User: My target is a bacterial DUF86 domain-containing protein: MDQVILAEKLESLRRCVQRIEDKTPKDIGSLVRDIDLQDILVVNLTRAVQISIDIGSHIISSANQPMPQTMGDVFTKLQELGAISLDTSERLKKAVGFRNIAVHNYEVINWEIVYAICRNSLRDFRQFAQEICRYAVL

The starting nanobody is: QVQLVESGGGLVQAGGSLRLSCAASGFTLRTNSVAWFRRAPGKEREFVAAIRWKEGSTLYTDSVKGRFTISRDHAKNTVSLQMNSLRPEDTAVYYCATADVDDWRLYWGQGTRVTVSA

In silico complex, binder last:
């Protein structure tokens, strides 16, 4: 396990989460009316999910485990290795579902769900990062 | 918030010893672990050792096992790296780093230079 790689990815994740916090408007109407804000929030949310998967993939590879076939299974494998809790695994699997919609079907994004994630669920990424730091002795 | 200051670097002959220190300035560390990294001239930064702040368990890169010892002192709010049997390939700038438990922001010290002459 390469702690330098993990530290750099965790810092990138922190920056994505901070950007979302800084740009999340106080009301959903502001989000719905502002295409630039929509793009900023979606880009950073999808990046946060991708970085979390990249962190998980690095740990799984370093443990000489076969790579899971799906992104969601990365978090299941991390939980099986003891790197993250079951609660964190389940929450991050839901974030993969959002990332897949955002990448493949942008026009069907439910902005009420995006707003709720930005306001209420960024802690899931924080909890993931804290558990990874503990596991990797960071 | 968290500022780390390394000290203890210098010039030493191969086979010698140095003790590096990493102190958190102006507050008590709130972290899971503290780590030492190093960057040799012309090379990428690499991990050296880490210690879990609360329980004291340690991790070392293979090239330093048995020669380096990491320790922490809660009362002094410091982490130390005792480096014995130094080799020219240990020549590097040594950095301590830590992540805050609440926001996992990574804090780095400015580094301390270690030069090991043949």
């Amino acid at each position: 396990m390469d702690q330098v790689i993990l530290a750099e990815k965790l810092e990138s994740l922190r920056r994505c989460v901070q950007r979302i916090e800084d740009k999340t408007p106080k009301d959903i109407g502001s989000l719905v009316r502002d295409i630039d804000l929509q793009d900023i929030l979606v880009v950073n949310l999808t990046r946060a999910v991708q970085i979390s998967i990249d962190i998980g993939s690095h740990i799984i590879s370093s443990a000489n485990q076969p790579m899971p076939q799906t992104m969601g299974d990365v978090f299941t494998k991390l939980q099986e290795l003891g790197a993250i809790s079951l609660d964190t695994s389940e929450r991050l699997k839901k974030a993969v579902g959002f990332r897949n919609i955002a990448v493949h079907n942008y026009e069907v994004i439910n902005w009420e769900i995006v707003y709720a994630i930005c306001r209420n669920s960024l802690r899931d990424f924080r909890q993931f990062a804290q558990e990874i730091c503990r596991y990797a002795v960071l | 918030q968290v500022q780390l200051v390394e000290s203890g670097g210098g010039l030493v002959q191969a086979g010698g010893s140095l003790r590096l220190s990493c102190a958190a300035s102006g507050f008590t560390l709130r972290t899971n672990s503290v780590a030492w990294f190093r960057r040799a001239p012309g090379k990428e930064r690499e991990f050296v050792a880490a210690i879990r702040w609360k329980e004291g368990s340690t991790l070392y890169t293979d090239s330093v096992k048995g020669r380096f010892t990491i320790s922490r002192d809660h009362a002094k709010n410091t982490v130390s790296l005792q480096m014995n049997s130094l080799r020219p390939e240990d020549t590097a700038v040594y950095y301590c780093a830590t992540a805050d438990v609440d926001d996992w922001r990574l804090y780095w010290g400015q580094g301390t230079r270690v030069t090991v002459s043949a």

How does it sit on the target?

Reply: It has no reliably predicted position. Every structure and outcome here comes from a structure prediction model, with no binding measurements behind it. Residues are numbered sequentially along each chain, not by an antibody scheme.

User: What do Ala99→Lys and Val101→Thr do in the binder's CDR3?

Reply: The pair is favored by the calculation and gives the new working design. The nanobody now has a defined position, with Lys99 against target Cys133 and Thr101 grazing target Gln130. Lysine's longer reach may help, though neither swap is tested alone.

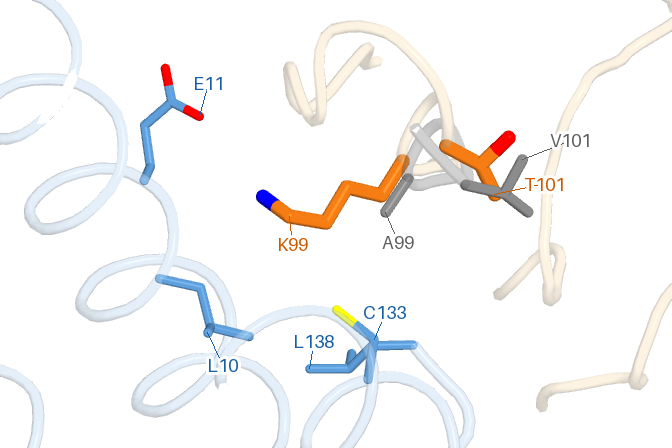
Ala99→Lys and Val101→Thr, with old side chains gray, new ones orange, and target Leu10, Glu11, Cys133 and Leu138 blue. Each close-up shows one of several predicted models, with close polar atoms joined by dashes; the text goes by what most predictions agree on, which may be fewer bonds.

User: What about Asn32→Gly in CDR1 with Ala50→Asp in CDR2?

Reply: That design is strongly disfavored and cannot be placed reliably. Asn32 only brushes the target, while Ala50 rests on target Val137. A charge beside that hydrophobic side chain is probably costly, and glycine may loosen CDR1.

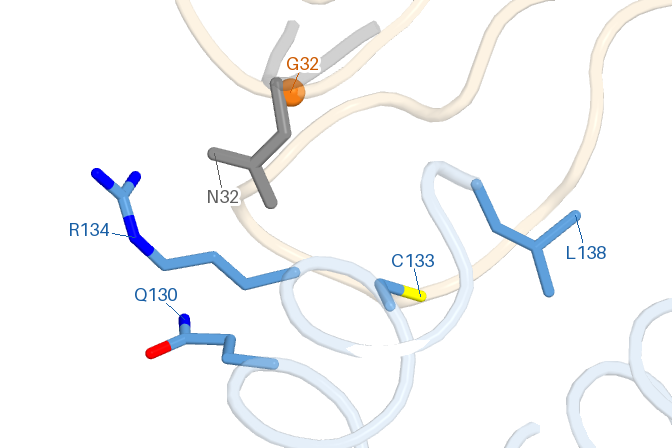
Asn32→Gly overlaid on the working design, near target Gln130, Cys133, Arg134 and Leu138.

User: And Arg52→Ala, Asp103→Asn and Trp104→Tyr?

Reply: The calculation heavily disfavors them, leaving no clear placement. In the working design, Arg52 hydrogen-bonds to the backbone of target Arg134, and Trp104 lies against target Leu13, Arg14, Val17, Arg126 and Ala129. Shrinking either plausibly matters more than changing Asp103, which just grazes target Arg14.

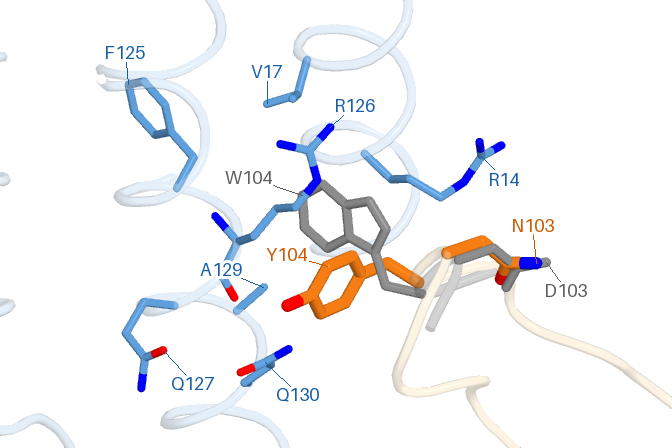
Trp104→Tyr and Asp103→Asn overlaid near target Arg14, Val17, Arg126 and Ala129.

User: Suppose Trp104→Tyr comes with Ser33→Glu and Arg52→Tyr.

Reply: This is also strongly disfavored, and the docking becomes uncertain. Ser33 hydrogen-bonds to the backbone of target Val137 and Leu138, at the chain's end. Glutamate is longer and lacks serine's hydroxyl, so it may fit poorly there.

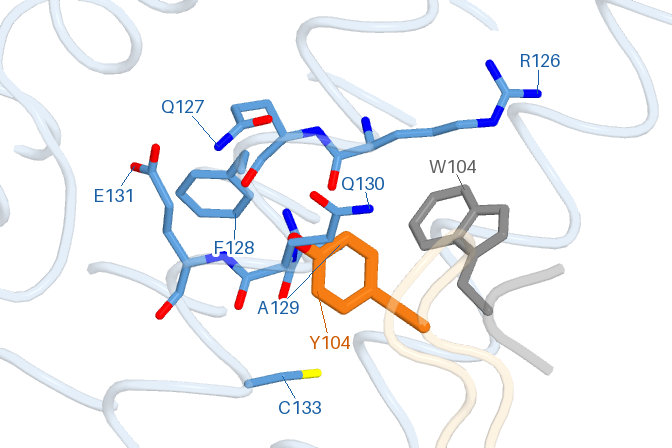
Trp104→Tyr overlaid near target Arg126, Ala129 and Gln130.

User: How do Ser33→Val, Ala50→Leu and Trp104→Glu fare?

Reply: They are disfavored by a wide margin, with no dependable pose. Valine removes the hydroxyl at 33, leucine may crowd target Val137, and glutamate offers little of tryptophan's broad nonpolar face.

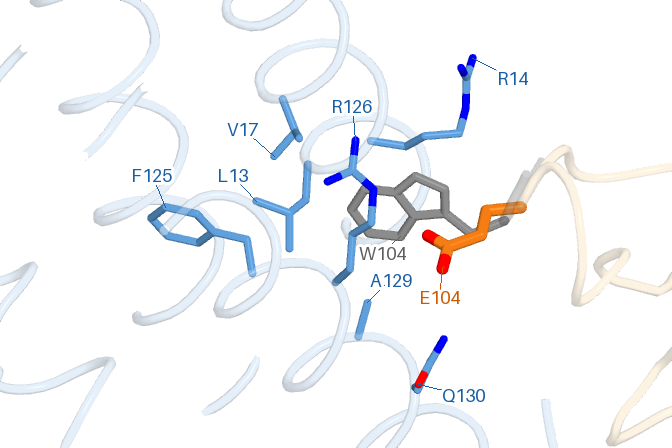
Trp104→Glu overlaid among target Leu13, Arg14, Val17 and Arg126.

User: What about Ser33→Phe with Arg52→Tyr?

Reply: The calculation strongly disfavors the pair, and placement is unreliable even with Trp104 intact. Both original residues touch target Val137 and hydrogen-bond to the target's backbone. Two rings may be too bulky for that corner.

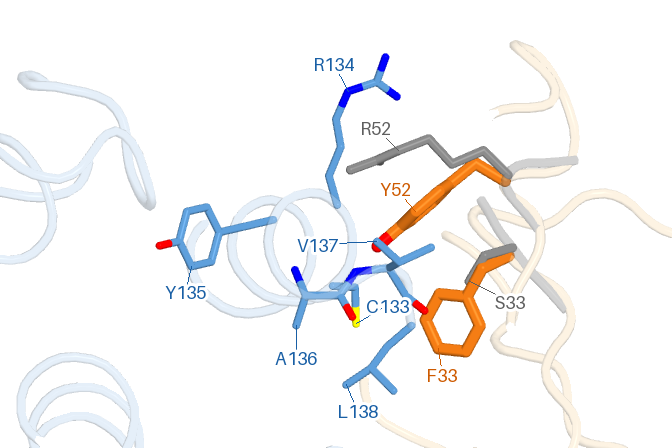
Ser33→Phe and Arg52→Tyr overlaid near target Arg134, Val137 and Leu138.

User: And Ser33→Val with Arg105→Ala?

Reply: This design is heavily disfavored and has no settled position. Arg105 lies against target Arg14 despite their shared positive charge. Alanine would remove the repulsion but also the packing, and its effect cannot be separated from losing the Ser33 hydroxyl.

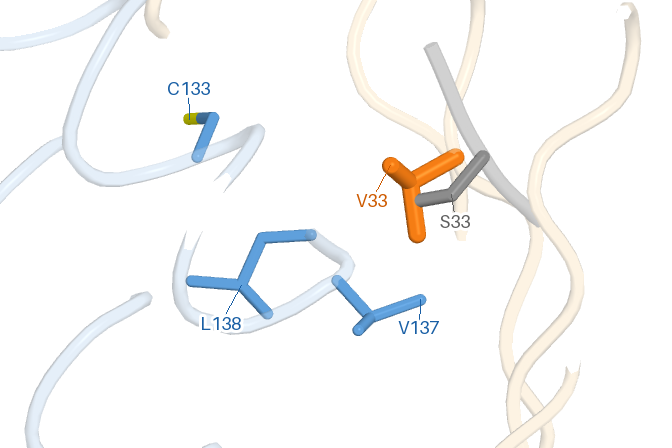
Ser33→Val overlaid beside target Cys133, Val137 and Leu138.

User: What happens with Ala50→Phe, Arg52→Phe and Trp104→Gln?

Reply: They are strongly disfavored, with no trustworthy docking. The phenylalanines add bulk around target Val137 and cannot make the Arg52 side chain's hydrogen bond. Glutamine probably covers less of the target's helices than Trp104 does.

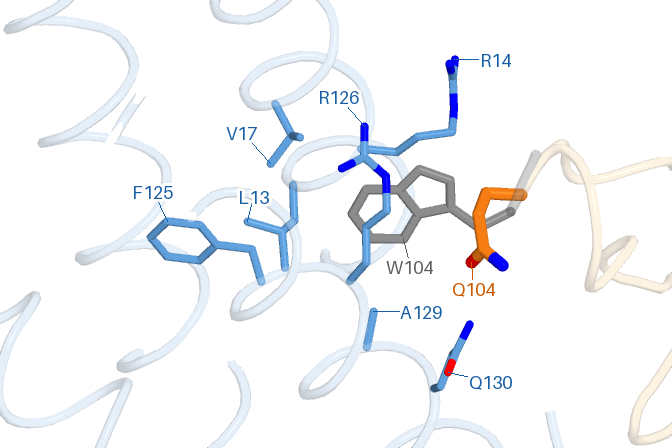
Trp104→Gln overlaid among target Leu13, Val17, Phe125 and Ala129.

User: How about Arg52→Phe and Trp104→Phe?

Reply: Again the calculation sharply disfavors the design and cannot place it with confidence. Position 104 stays aromatic, but its ring is smaller, and position 52 loses the group that bonds to target Arg134. Either could be responsible.

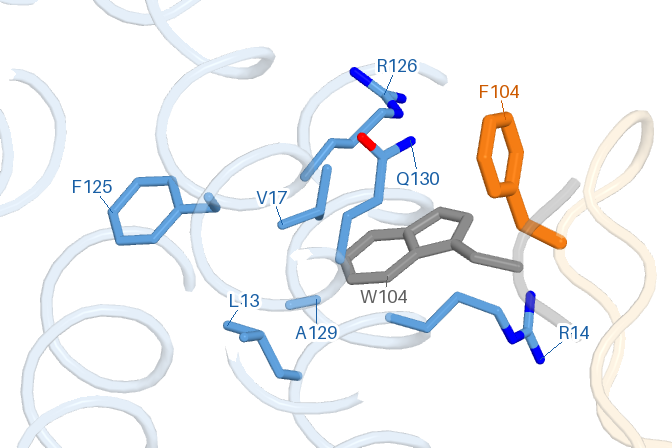
Trp104→Phe overlaid among target Arg14, Val17, Phe125 and Arg126.

User: What about Leu59→Phe, Lys99→Tyr and Thr101→Val?

Reply: This combination is favored and becomes the working design. Phe59 in CDR2 keeps the contact with target Val137, and Tyr99 keeps the one with target Cys133. The restored Val101 sits against target Gln130, which threonine only grazed, while Arg52 leaves target Val137. Closer CDR3 packing may explain the gain, but no swap is isolated.

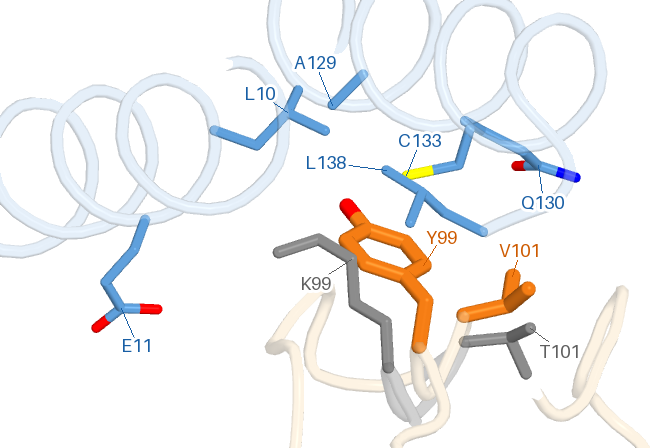
Lys99→Tyr and Thr101→Val near target Leu10, Gln130 and Cys133.

User: And Ser33→Ile, Arg105→Ala and Leu106→His?

Reply: The calculation strongly disfavors them, and the pose becomes uncertain. Isoleucine cannot make serine's hydrogen bonds, alanine gives up the long side chain lying on target Arg14, and histidine brings polarity to where Leu106 meets target Ala7. All could contribute.

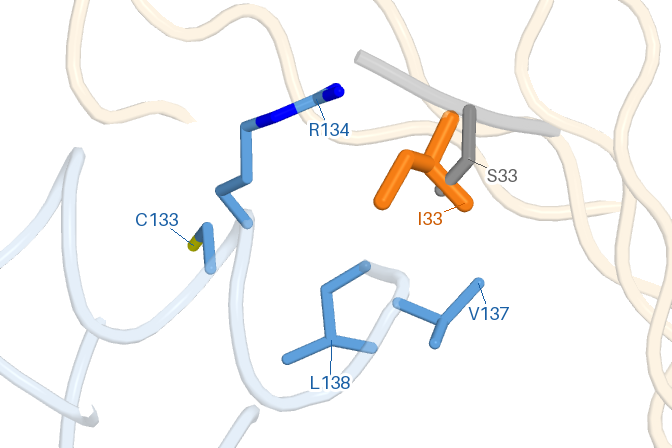
Ser33→Ile overlaid near target Cys133, Arg134, Val137 and Leu138.

User: What do Ala50→Lys, Arg52→Trp and Asp103→Leu do?

Reply: They are heavily disfavored, leaving no reliable placement. Ala50 touches target Val137 and Arg52 bonds to target Arg134, so lysine and tryptophan may crowd that stretch. The faint contact between Asp103 and target Arg14 explains little.

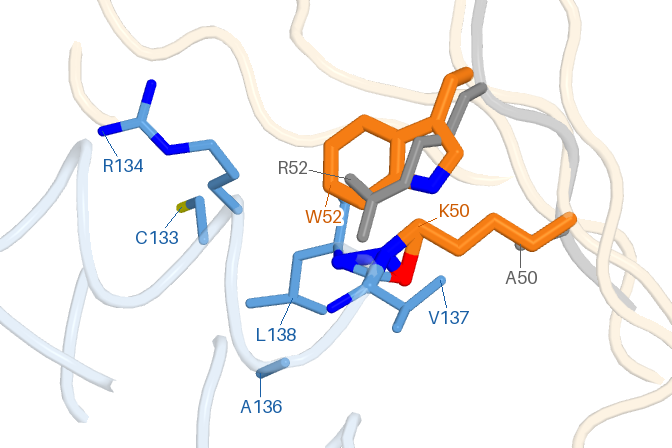
Arg52→Trp and Ala50→Lys near target Arg134, Ala136 and Val137.

User: How about Phe59→Leu with Leu106→Phe?

Reply: The calculation strongly favors this pair, and both carry forward into the working design. Where Leu106 met only target Ala7, Phe106 also reaches target Leu10, Glu11, Cys133 and Leu138, and its backbone hydrogen-bonds to that glutamate. Leu59 still touches target Val137, so the ring bridging two helices is the likelier cause, though it is not tested alone.

Elsewhere, the Val101 backbone gains a hydrogen bond to target Arg126, and Arg52 returns to target Val137. Ser33 loses both hydrogen bonds but settles against target Leu138.

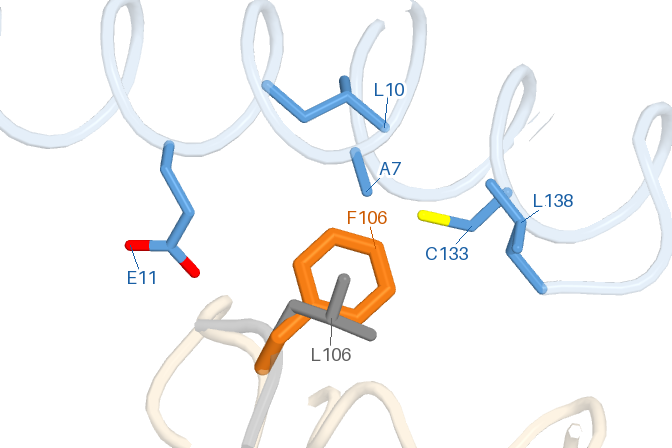
Leu106→Phe among target Ala7, Leu10, Glu11, Cys133 and Leu138.

User: What about Ser33→Ile and Trp104→Phe now?

Reply: They are strongly disfavored, with no clear docking. Ser33 has no hydrogen bonds to the target left to lose, so isoleucine's bulk may be the trouble there. Phenylalanine may also underfill the Trp104 site around target Val17 and Phe125.

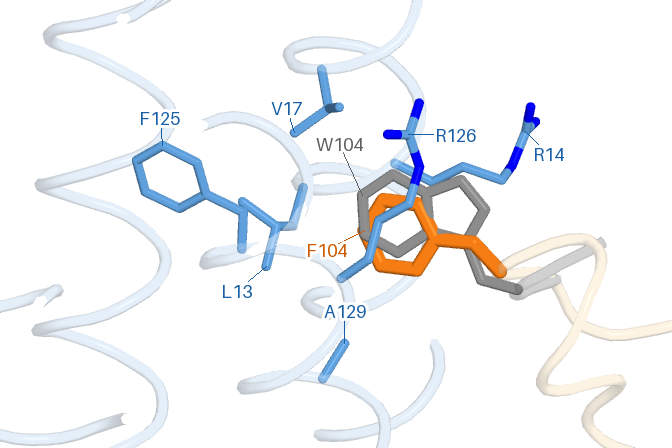
Trp104→Phe among target Arg14, Val17, Phe125 and Ala129.

User: And Asn32→Tyr, Ser33→Thr and Arg52→Lys?

Reply: This design is disfavored, though less severely. Tyr32 extends its position's reach from target Arg134 to Gln130 and Cys133, and Thr33 hydrogen-bonds to the backbone of target Leu138. However, Lys52 lacks arginine's bond to target Arg134, binder Glu55 loses its salt bridge to the same residue, and Ala50 leaves target Val137. Those losses seem to outweigh the gains.

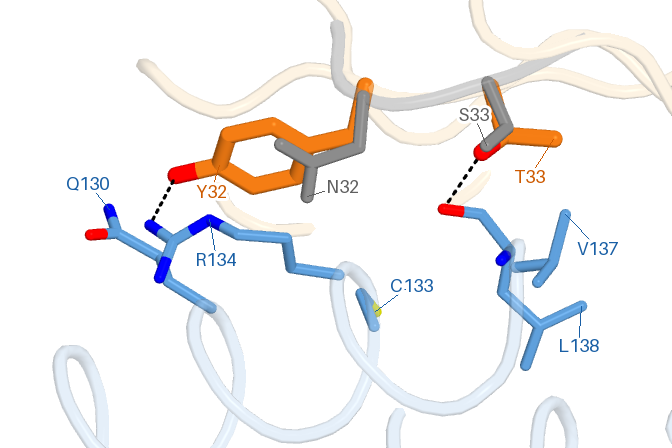
Asn32→Tyr and Ser33→Thr near target Gln130, Arg134 and Leu138.

User: What happens with Ser33→Gly and Tyr99→Trp?

Reply: The calculation disfavors them by a wide margin. Gly33 trades serine's packing for a backbone hydrogen bond with target Leu138. Trp99 keeps target Cys133 and exchanges Gln130 for Leu10 and Ala129. Meanwhile, binder Val101 and Asp102 lose their backbone bonds to target Arg126, and Trp104 leaves target Phe125, suggesting that the larger ring displaces CDR3.

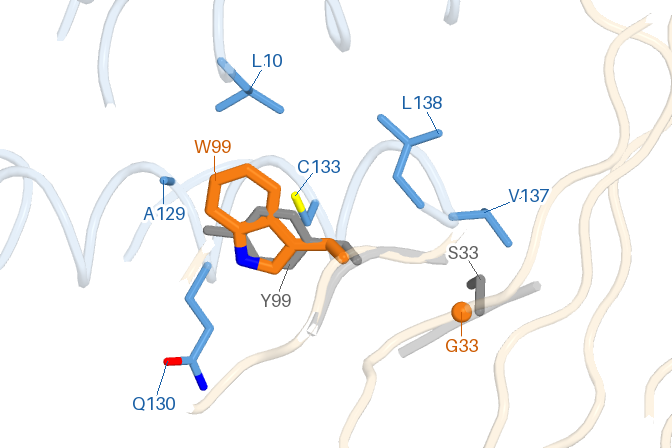
Tyr99→Trp and Ser33→Gly near target Leu10, Ala129, Cys133 and Leu138.

User: And Leu59→Tyr with Tyr99→Gly?

Reply: This pair is strongly disfavored. Tyr59 still touches target Val137, but Gly99 makes no lasting contact where tyrosine covered target Gln130 and Cys133. Ser33 regains its hydrogen bonds, yet Ala50 leaves target Val137 and Val101 loses its bond to target Arg126. Removing the ring probably leaves a gap and loosens CDR3.

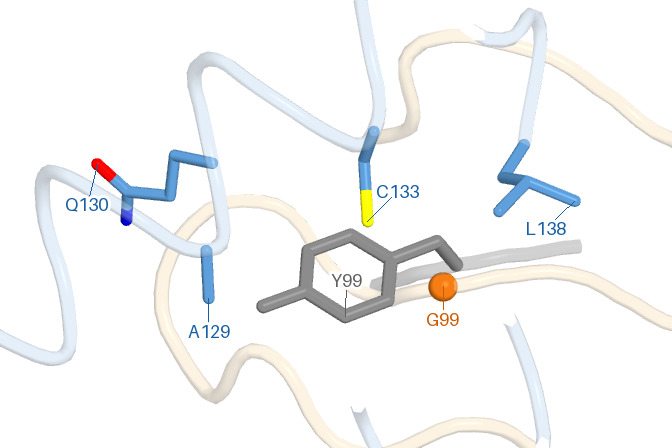
Tyr99→Gly near target Ala129, Gln130, Cys133 and Leu138.

User: Which design comes out best overall?

Reply: The one whose net changes are Ala99→Tyr and Leu106→Phe. It is strongly favored over the start and has a confidently predicted interface.

Its sequence is: QVQLVESGGGLVQAGGSLRLSCAASGFTLRTNSVAWFRRAPGKEREFVAAIRWKEGSTLYTDSVKGRFTISRDHAKNTVSLQMNSLRPEDTAVYYCATYDVDDWRFYWGQGTRVTVSA

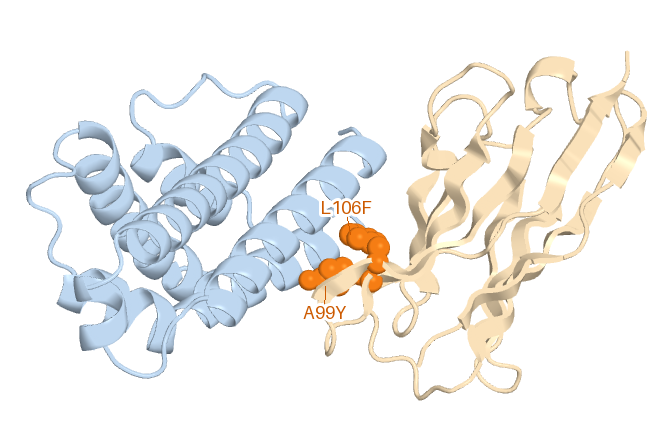
The whole complex, with the target pale blue, the binder pale orange, and binder Tyr99 and Phe106 as orange spheres.

User: What does this target want from a binder?

Reply: The predictions favor three CDR3 aromatics against the target's helices: Tyr99 on target Gln130 and Cys133, Trp104 around target Val17 and Phe125, and Phe106 between target Leu10 and Cys133. The backbone of binder Val101 and Asp102 holds target Arg126, while framework Phe37 and Phe47 cover target Gln3.

Near the target's C-terminus, they favor small binder residues, Ser33 and Ala50, with Leu59 against target Val137. Binder Arg52 and Glu55 engage target Arg134 through its backbone and its charge, respectively.

They disfavor designs with bulk or charge at binder positions 33 and 50, replacements for Arg52 or Trp104, alanine at 105, or glycine or tryptophan at 99. Because every swap comes with others, these preferences for single positions remain inferences.